Binding at this site means covering a greasy, aromatic strand surface that is also studded with acidic side chains. A binder must bury its nonpolar contacts there without leaving the negative charges unanswered. The target was a Panacea domain-containing protein from Streptobacillus, possibly a single domain of it, and the binder was a nanobody. Every structure and every binding effect described here was computed from models, and none has been tested at the bench. Residues are numbered sequentially along each chain.

Target sequence: MKAFEISKWILEKNPSLCFGTYDGNVKLNKLLYFSNLMYYTLYDENLIDDKFTKWDNGPVIKSIYVDYRYHDCKEIKSSKSIEFDDKVKKVIDIINFVYSDKTANALSDETHNHSIWIEQHKNGYIDFSRIDEKEKKLMRKIYSCYKNIDFDNLKLKVVNEVKYYYFKNELEITDEIIKQLENNVTNEEYIFLEVYNGELIFS

Starting nanobody sequence: EVQLVESGGGLVQTGDSLRLSCAASGSGYGELPAAWFRQAPGKQRELVARVIRSGIMMYADFAKVRFTISRDTAKQTVYLQMSSLRPEDTAVYYCAVYRGIGIYWGQGTQVTVSS

The predicted pose of the binder on its target:
Amino acid sequence: MKAFEISKWILEKNPSLCFGTYDGNVKLNKLLYFSNLMYYTLYDENLIDDKFTKWDNGPVIKSIYVDYRYHDCKEIKSSKSIEFDDKVKKVIDIINFVYSDKTANALSDETHNHSIWIEQHKNGYIDFSRIDEKEKKLMRKIYSCYKNIDFDNLKLKVVNEVKYYYFKNELEITDEIIKQLENNVTNEEYIFLEVYNGELIFS
Amino acid sequence: EVQLVESGGGLVQTGDSLRLSCAASGSGYGELPAAWFRQAPGKQRELVARVIRSGIMMYADFAKVRFTISRDTAKQTVYLQMSSLRPEDTAVYYCAVYRGIGIYWGQGTQVTVSS
């Protein structure tokens, strides 16, 4: 698949990345990298046709970096919206769920521990056929944890800077629920809202 | 009122495995969200792993490779399988169950990992 098509999906799922910041560019490229890493681990082939280059802040697709930094994502935004097959959709949904809220620095730091980045020369191409077993085990564990999530129904509501996740087919956000969220006092960054026996549960 | 009873803690050596168990008393707790937290001496309590009612499992970064949360809803029991234990894992491990806006805590079980 083309990096621009997946990048369009990533930006649609993460509107905050559209602001043209240095950190936004790092995060976009790392989400692409982790998507390819998981897909290659599972299926022994690249998800993304475009090559990743070793840079100081981790693997980068040059054309994506250039479009983001210098062209206001013009080519990305004009790319065709793709209906992904099930394998691809599962991988990109999982990677977005797990990694999209991490900071640019945290994403970059994780890639610095990857054998395929460490072993490569500056500006050289990342060789995904050489992924170390440690990274493969982590990608397989993440996949197994989240492969059964109904991502199409997973929704996010932000109230007082707390992120509330819920499934829209299991919970309708009413004005009464919004009031409860507004009154909730927590140190947690995010909470799952679920219903069990008619009771709303904050976890 | 629920009572949560942790078990399986103890003294082990670096590299060992342990399985913690937490059994809930009463009825209706087997499918509720549950978690393991830990508190090392002089540190704040921190999340280790959580399983929500729908079955999604969430891990702290230090735990995601080495630890596995699971549950048996029929026995109302949640487990934490810990492998490749390190001295840094030394803490009191607490079971928690979520109901409404409330969190119910167990008494804790000590895990000590010697070098």
């Amino acid at each position: 698949m083309k990096a621009f098509e997946i990048s369009k999906w990533i930006l649609e799922k993460n509107p905050s990345l559209c602001f043209g910041t240095y950190d936004g560019n790092v995060k976009l490229n790392k989400l692409l990298y982790f998507s390819n890493l998981m897909y290659y681990t599972l299926y022994d082939e690249n998800l993304i046709d475009d090559k990743f280059t070793k840079w100081d802040n981790g693997p980068v697709i040059k054309s994506i970096y250039v479009d983001y930094r210098y062209h206001d994502c013009k080519e990305i935004k004009s790319s065709k919206s793709i209906e992904f097959d099930d394998k691809v959709k599962k991988v990109i949904d999982i990677i977005n769920f797990v990694y999209s809220d991490k900071t640019a620095n945290a994403l970059s730091d994780e890639t610095h521990n990857h054998s395929i980045w460490i072993e490569q020369h500056k500006n050289g191409y990342i060789d995904f056929s050489r992924i170390d077993e440690k990274e493969k085990k982590l990608m397989r564990k993440i996949y197994s944890c989240y492969k059964n999530i109904d991502f199409d129904n997973l929704k996010l509501k932000v109230v007082n800077e707390v992120k509330y996740y819920y499934f829209k087919n299991e919970l309708e956000i009413t004005d009464e629920i919004i009031k409860q969220l507004e009154n909730n006092v927590t140190n947690e960054e995010y909470i799952f809202l679920e219903v069990y026996n008619g009771e709303l549960i904050f976890s | 009122e629920v009572q949560l009873v942790e078990s399986g803690g103890g003294l082990v050596q670096t590299g060992d495995s342990l399985r913690l168990s937490c059994a809930a008393s009463g009825s209706g707790y087997g499918e509720l969200p549950a978690a393991w937290f830990r508190q090392a001496p002089g540190k704040q309590r921190e999340l280790v792993a959580r399983v929500i009612r729908s079955g999604i499992m969430m891990y702290a970064d230090f735990a995601k490779v080495r630890f596995t949360i699971s549950r048996d809803t029929a026995k109302q029991t949640v487990y934490l399988q810990m492998s490749s234990l390190r001295p840094e894992d030394t803490a009191v491990y607490y079971c928690a169950v979520y109901r409404g806006i409330g969190i119910y805590w167990g008494q804790g079980t000590q895990v000590t990992v010697s070098s």

On the target, F192, Y196 and F202 offered nonpolar surface, while E188, E194 and E199 supplied negative charge along the same strands. E170 lay in a nearby loop, and a helix contributed K141, C145 and Y146. In the starting model, the nanobody's CDR2 covered much of this surface: R50 paired with E188, I52 lay against F192, and M58 and Y59 reached toward the helix. CDR1 and CDR3 met the strand carrying E199 and F202. This was the first working design.

The first design combined G28->L, P33->T and R53->H. In CDR1, G28 made only slight contact with target Y196 and P33 rested on I201 and S203; in CDR2, R53 contacted Y196 and made a backbone hydrogen bond to E194. G28->L plus P33->T plus R53->H: a far worse binder, by prediction, so the starting design was kept. T33 gained a hydrogen bond to S203 but lost I201, while H53 kept its earlier contacts and added packing on E194. These mostly preserved contacts did not explain so large a drop.

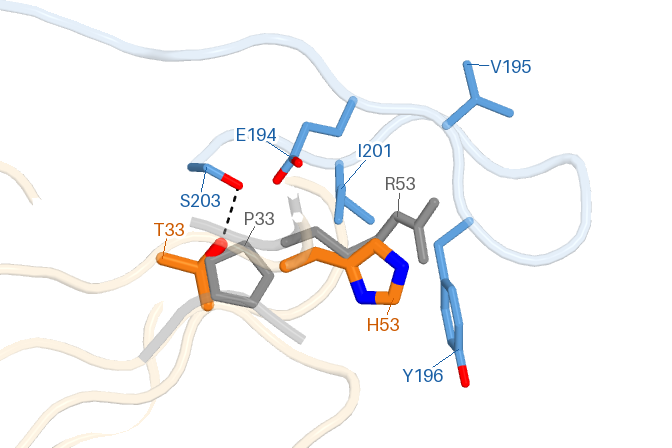
R53->H and P33->T beside target residues E194, Y196, I201 and S203, with old side chains gray, new ones orange and the target blue. Here and below, any dashes link polar atoms that lie close in one sampled model; the text counts only contacts that most of the models share.

The next design carried E31->R, Y59->M and Y98->Q. E31 in CDR1 lay loosely near target Y196, Y59 in CDR2 packed against K141 and C145, and Y98 in CDR3 covered S203. Basically, E31->R plus Y59->M plus Y98->Q was predicted to push binding sharply downward, and the working design stayed the same. None of the three new side chains could be placed reliably, so the model offered no contact-based explanation.

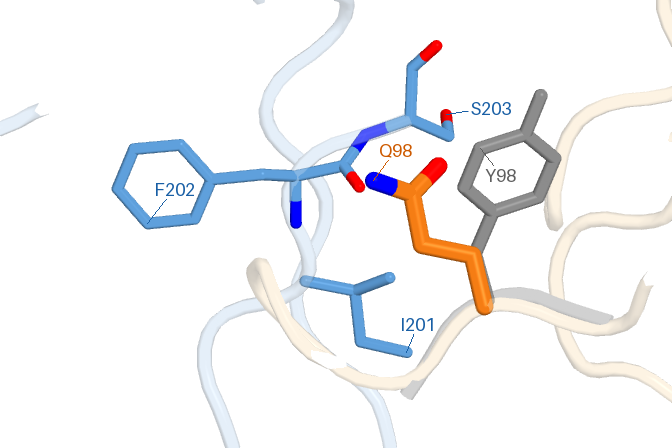
Y98->Q laid onto the earlier design's pose, near target residues I201, F202 and S203.

G28->D, I52->L and M58->N were then combined. G28 still only grazed Y196; I52 packed on F192 and E194, and M58 filled a pocket formed by F97, Y146, Y190 and F192. Versus the working design, the G28->D plus I52->L plus M58->N variant was probably the weaker binder, and it was not carried forward. D28 gained hydrogen bonds to Y196 and N197, but L52 kept only F192 and N58 made only slight contacts. Putting a small polar side chain where methionine had met aromatic rings likely cost nonpolar packing.

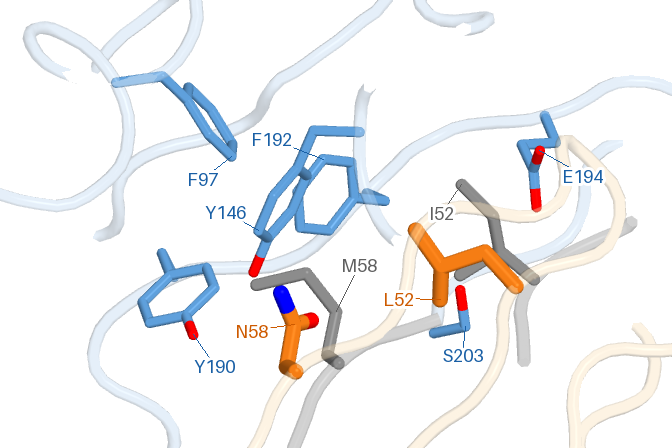
M58->N and I52->L near target residues F97, Y146, Y190, F192 and E194.

Another design paired E31->L with G100->K. E31 sat loosely by Y196, whereas G100, in CDR3, made backbone hydrogen bonds to E199 and F202. E31->L plus G100->K: a worse binder, according to the model, leaving the working design in place. L31 held no steady contact. K100 formed a salt bridge with E199, but both backbone hydrogen bonds disappeared and M58 lost its packing on F97 and Y146. The new charge pair probably did not make up for those losses.

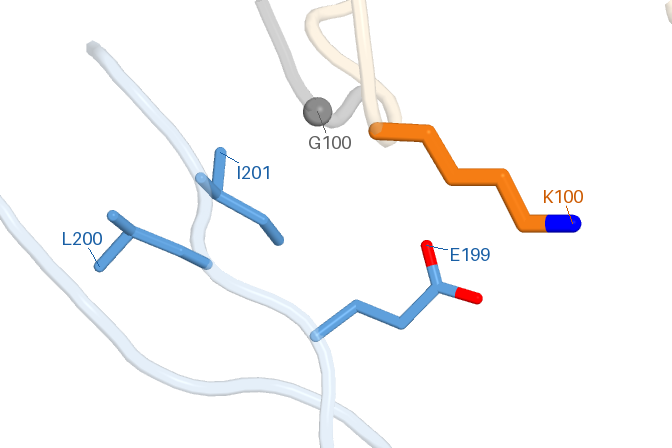
G100->K beside target residues E199, L200 and I201.

I56->A, G100->Y and I101->F came next. I56 in CDR2 packed on Y146, I149 and F167; G100 held its backbone hydrogen bonds to E199 and F202; I101 in CDR3 lay on F202. Basically, I56->A plus G100->Y plus I101->F was expected to push binding downward, and the working design was retained. A56 lost F167, Y100 packed on E199 and L200 without the backbone hydrogen bonds, and F101 found no steady partner. Alanine's smaller side chain plausibly left part of the nonpolar surface uncovered.

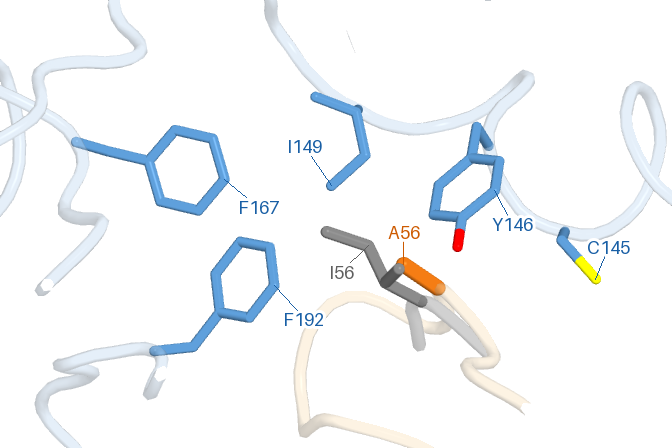
I56->A near target residues C145, Y146, I149, F167 and F192.

Two arginines were exchanged in the following design, R50->Y and R99->Y. R50 in CDR2 formed a salt bridge with E188 and used its side chain to hydrogen-bond the backbone of S203; R99 in CDR3 formed a salt bridge with E199. Versus the working design, the R50->Y plus R99->Y variant was probably much the weaker binder, and it was set aside. Neither tyrosine had a dependable modeled position. The removal of two positive charges facing glutamates is a likely contributor.

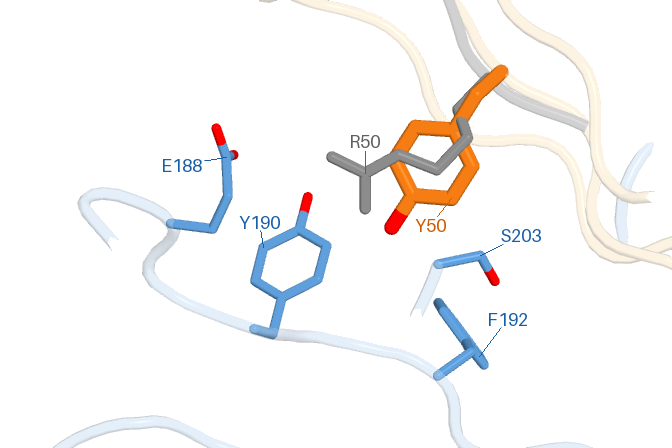
R50->Y with target residues E188, Y190, F192 and S203.

P33->L, S54->H and Y98->R were tried together. P33 packed on I201 and S203, S54 in CDR2 hydrogen-bonded E194 through both its backbone and its side chain, and Y98 lay on S203. P33->L plus S54->H plus Y98->R: a worse binder, by prediction, and the working design did not change. L33 only grazed S203, H54 switched to a hydrogen bond with E170, and R98 moved to F202. R53 gained a salt bridge with E194, but the weaker contacts at position 33 may have outweighed it.

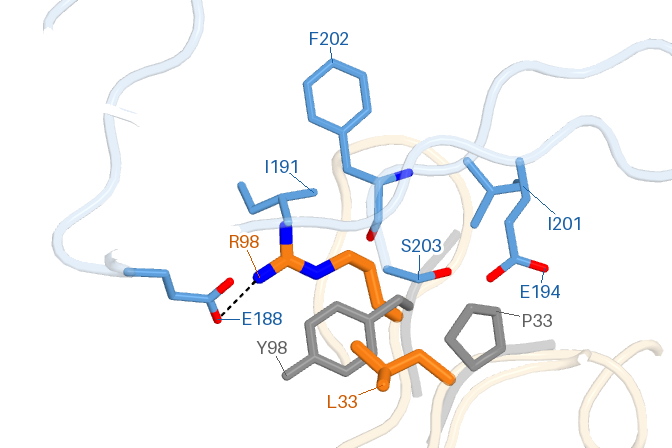
Y98->R and P33->L near target residues E194, I201, F202 and S203.

The next pair was I52->N and G100->M. I52 rested on F192 and E194, and G100 supplied backbone hydrogen bonds to E199 and F202. Basically, I52->N plus G100->M was modeled as pushing binding strongly downward, so the earlier sequence was kept. Neither new side chain was placed with confidence. Polar asparagine was probably a poor substitute for isoleucine against F192, though the model could not confirm this.

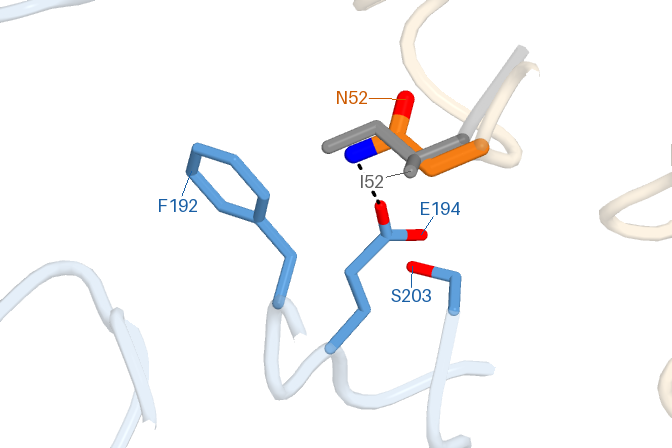
I52->N beside target residues F192, E194 and S203.

Y59->Q and Y98->L followed. Y59 packed on the helix at K141 and C145, and Y98 covered S203. Versus the working design, the Y59->Q plus Y98->L variant was probably far weaker as a binder, and it was not adopted. No trustworthy contacts emerged for either new side chain. Both replacements removed an aromatic ring, which may have reduced the contact surface.

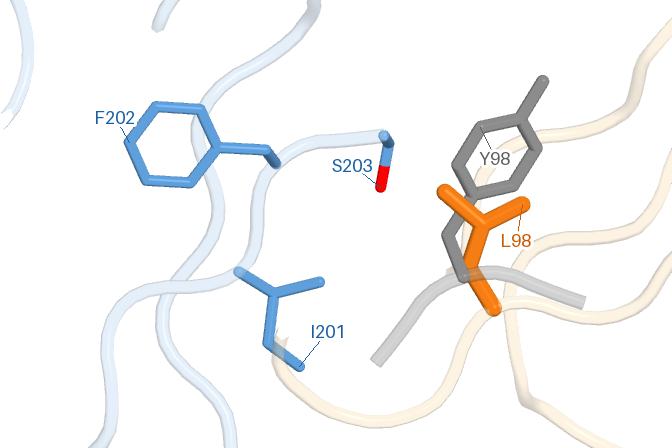
Y98->L near target residues I201, F202 and S203.

A further design joined P33->Y to Y98->N. P33 contacted I201 and S203, with Y98 also against S203. P33->Y plus Y98->N: a much worse binder, as predicted, and the starting design remained the working one. The positions of Y33 and N98 were both uncertain, so the contacts gave no explanation.

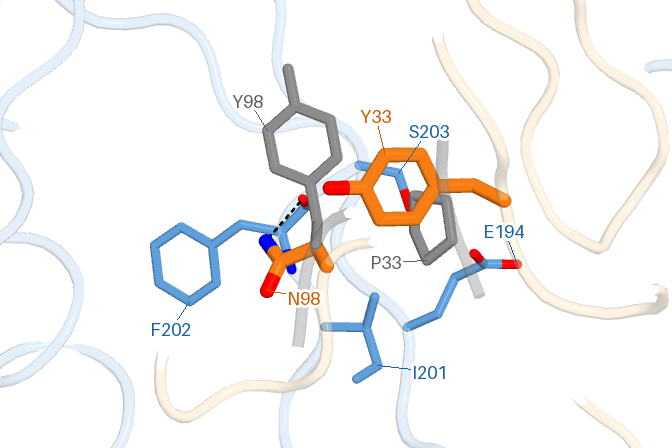
P33->Y and Y98->N near target residues E194, I201, F202 and S203.

L32->R in CDR1 and I101->R in CDR3 were then introduced. L32 packed on Y196 and I101 on F202. Basically, L32->R plus I101->R was predicted to push binding upward, and this pair became the new working design. R32 kept Y196 and added a salt bridge with E199, while R101 still packed on F202. M58 lost Y146 and K64 lost L138. The likely gain was a positive charge placed near the acidic E199 without giving up contact with Y196.

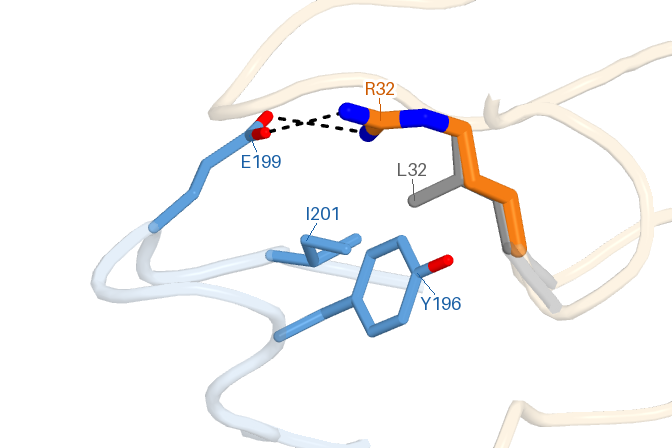
L32->R with target residues Y196, E199 and I201.

On that background, I52->L, R53->S and S54->G were combined. I52 packed on F192 and E194; R53 contacted Y196 and made a backbone hydrogen bond to E194; S54 hydrogen-bonded E194. Versus the working design, the I52->L plus R53->S plus S54->G variant was probably an equally good binder, and the working design was left as it was. L52 kept both contacts and S53 hydrogen-bonded E194, while G54 barely reached it. Small gains and losses elsewhere may have roughly balanced.

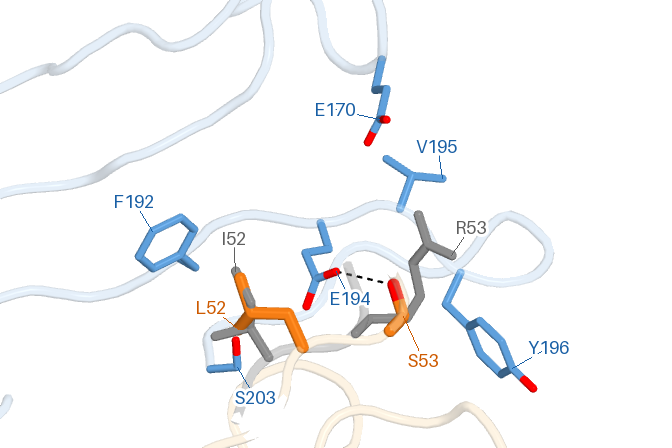
R53->S and I52->L near target residues E170, F192, E194 and Y196.

G100->V and R101->Y were placed together in CDR3. G100 made backbone hydrogen bonds to E199 and F202, and R101 packed on F202. G100->V plus R101->Y: a far worse binder, by the model's estimate, and neither replacement was retained. V100 packed on E199 without the backbone hydrogen bonds, Y101 lost steady contact, and R32 lost its salt bridge with E199. Losing that charge pairing probably contributed.

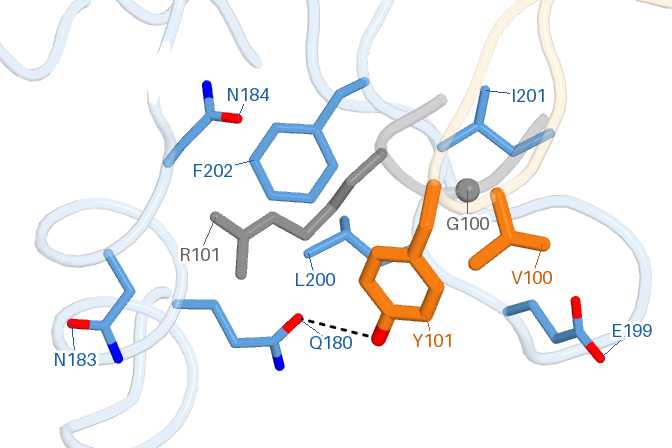
G100->V and R101->Y near target residues Q180, E199, L200 and F202.

The next design carried S54->R and M58->R, both in CDR2. S54 hydrogen-bonded E194, and M58 packed on F97 and F192. Basically, S54->R plus M58->R was computed to push binding upward, and both replacements entered the working design. R54 formed a salt bridge with E170 and a backbone hydrogen bond to N148. R58 paired with E188, packed on Y190 and hydrogen-bonded both that residue and its backbone. Two added positive charges facing glutamates offer a likely reason.

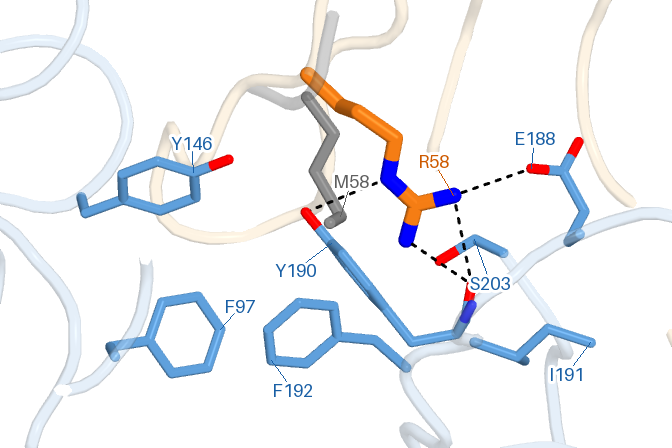
M58->R beside target residues F97, E188, Y190 and F192.

R32->K was next combined with I56->L. R32 packed on Y196 and I201 and paired with E199; I56 lay against Y146, I149, F167 and F192. Versus the working design, the R32->K plus I56->L variant was probably much the weaker binder, so it was dropped. K32 kept all of R32's listed contacts, while L56 lost F167. R50 also lost its packing on S203, but these changes seemed too modest to explain the size of the drop.

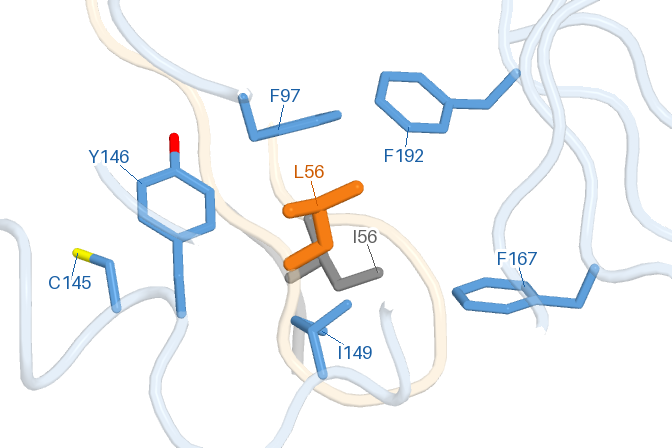
I56->L near target residues Y146, I149, F167 and F192.

P33->A and Y59->T were tested together. P33 packed on I201 and S203, and Y59 on K141 and C145. P33->A plus Y59->T: a far worse binder, by prediction, with the working design unchanged. A33 only brushed E194 and S203, and T59 had no steady partner. Both new side chains were smaller, which likely reduced the covered surface.

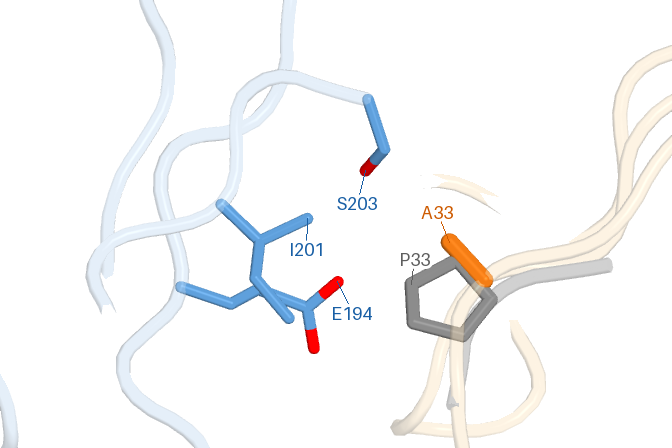
P33->A near target residues E194, I201 and S203.

I56->L then appeared alongside Y59->W. I56 touched Y146, I149, F167 and F192, and Y59 packed on K141 and C145. Basically, I56->L plus Y59->W was expected to push binding downward, and the working design stood. L56 exchanged F167 for F97, and W59 added Y146 to its earlier partners. R54 and M57 each lost a backbone hydrogen bond, though M57 gained another; overall, the contacts did not clearly account for the result.

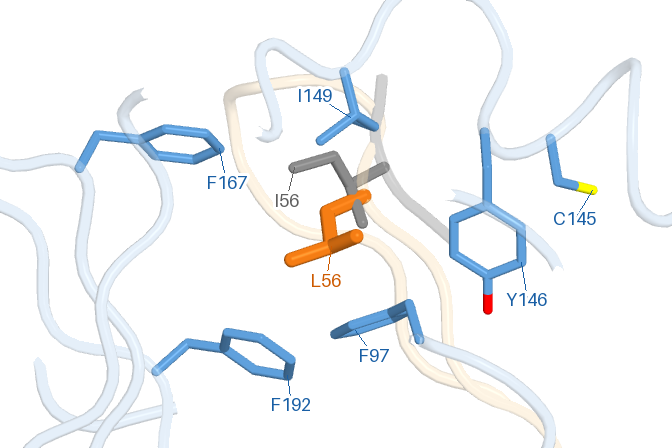
I56->L near target residues F97, Y146, I149, F167 and F192.

G55->D, R99->K and G100->R were introduced together. G55 in CDR2 lay loosely near S144, C145 and N148, R99 sat loosely by E199, and G100 made backbone hydrogen bonds to E199 and F202. Versus the working design, the G55->D plus R99->K plus G100->R variant was probably the stronger binder, and it became the new working design. D55 and K99 still made only light contacts. R100 packed on E199 and kept the backbone hydrogen bond to it, though the one with F202 was lost. Added positive charge near E199 was a plausible benefit.

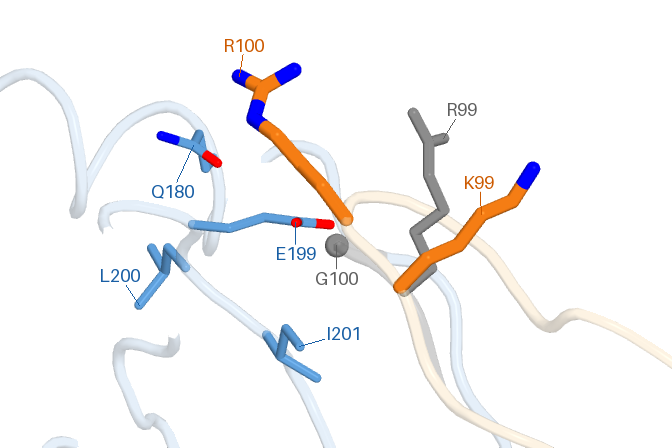
G100->R and R99->K near target residues Q180, E199, L200 and I201.

This last design was the overall best, with a predicted binding advantage over the start that was large. It carried L32->R, S54->R, G55->D, M58->R, R99->K, G100->R and I101->R.

Final nanobody sequence: EVQLVESGGGLVQTGDSLRLSCAASGSGYGERPAAWFRQAPGKQRELVARVIRRDIMRYADFAKVRFTISRDTAKQTVYLQMSSLRPEDTAVYYCAVYKRRGIYWGQGTQVTVSS

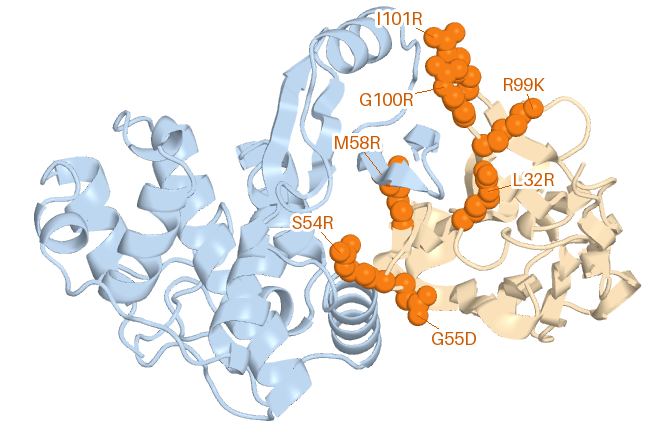
The whole final complex, with the target pale blue, the binder pale orange and the side chains that differ from the start shown as orange spheres.

Taken together, the predictions favored a binder that answers the target's glutamates with positive charge while keeping its nonpolar and aromatic contacts. Every design combined at least two replacements, so no single residue's effect was isolated.

The binder's charged positions were 32, 50, 54, 58 and 100. In the final model, R32 paired with E199, R50 and R58 with E188, and R54 with E170 and E194. Arginine was favored at 32, although the lysine variant also carried I56->L. At 100, arginine appeared in a favored set, whereas lysine, tyrosine, methionine and valine all appeared in disfavored ones. Lysine's salt bridge there came with the loss of both backbone hydrogen bonds, a warning that charge alone may not be enough.

The packing positions called for shape as well as polarity. Proline at 33, isoleucine at 56 and tyrosine at 59 and 98 were the safer choices, since every set that replaced them was predicted to be weaker. Position 52 called for a nonpolar side chain: leucine appeared in one neutral set and one weaker one, asparagine only in a much weaker one. Position 53 seemed more tolerant, as serine there was part of the neutral set.

The predictions therefore advise against removing R50, trimming the side chains at 56 or 59, or placing asparagine at 52 or 58. They also advise against trading the backbone hydrogen bonds at 100 for side-chain contacts alone. Each of these cautions remains provisional, because companion replacements may have shared in the effect.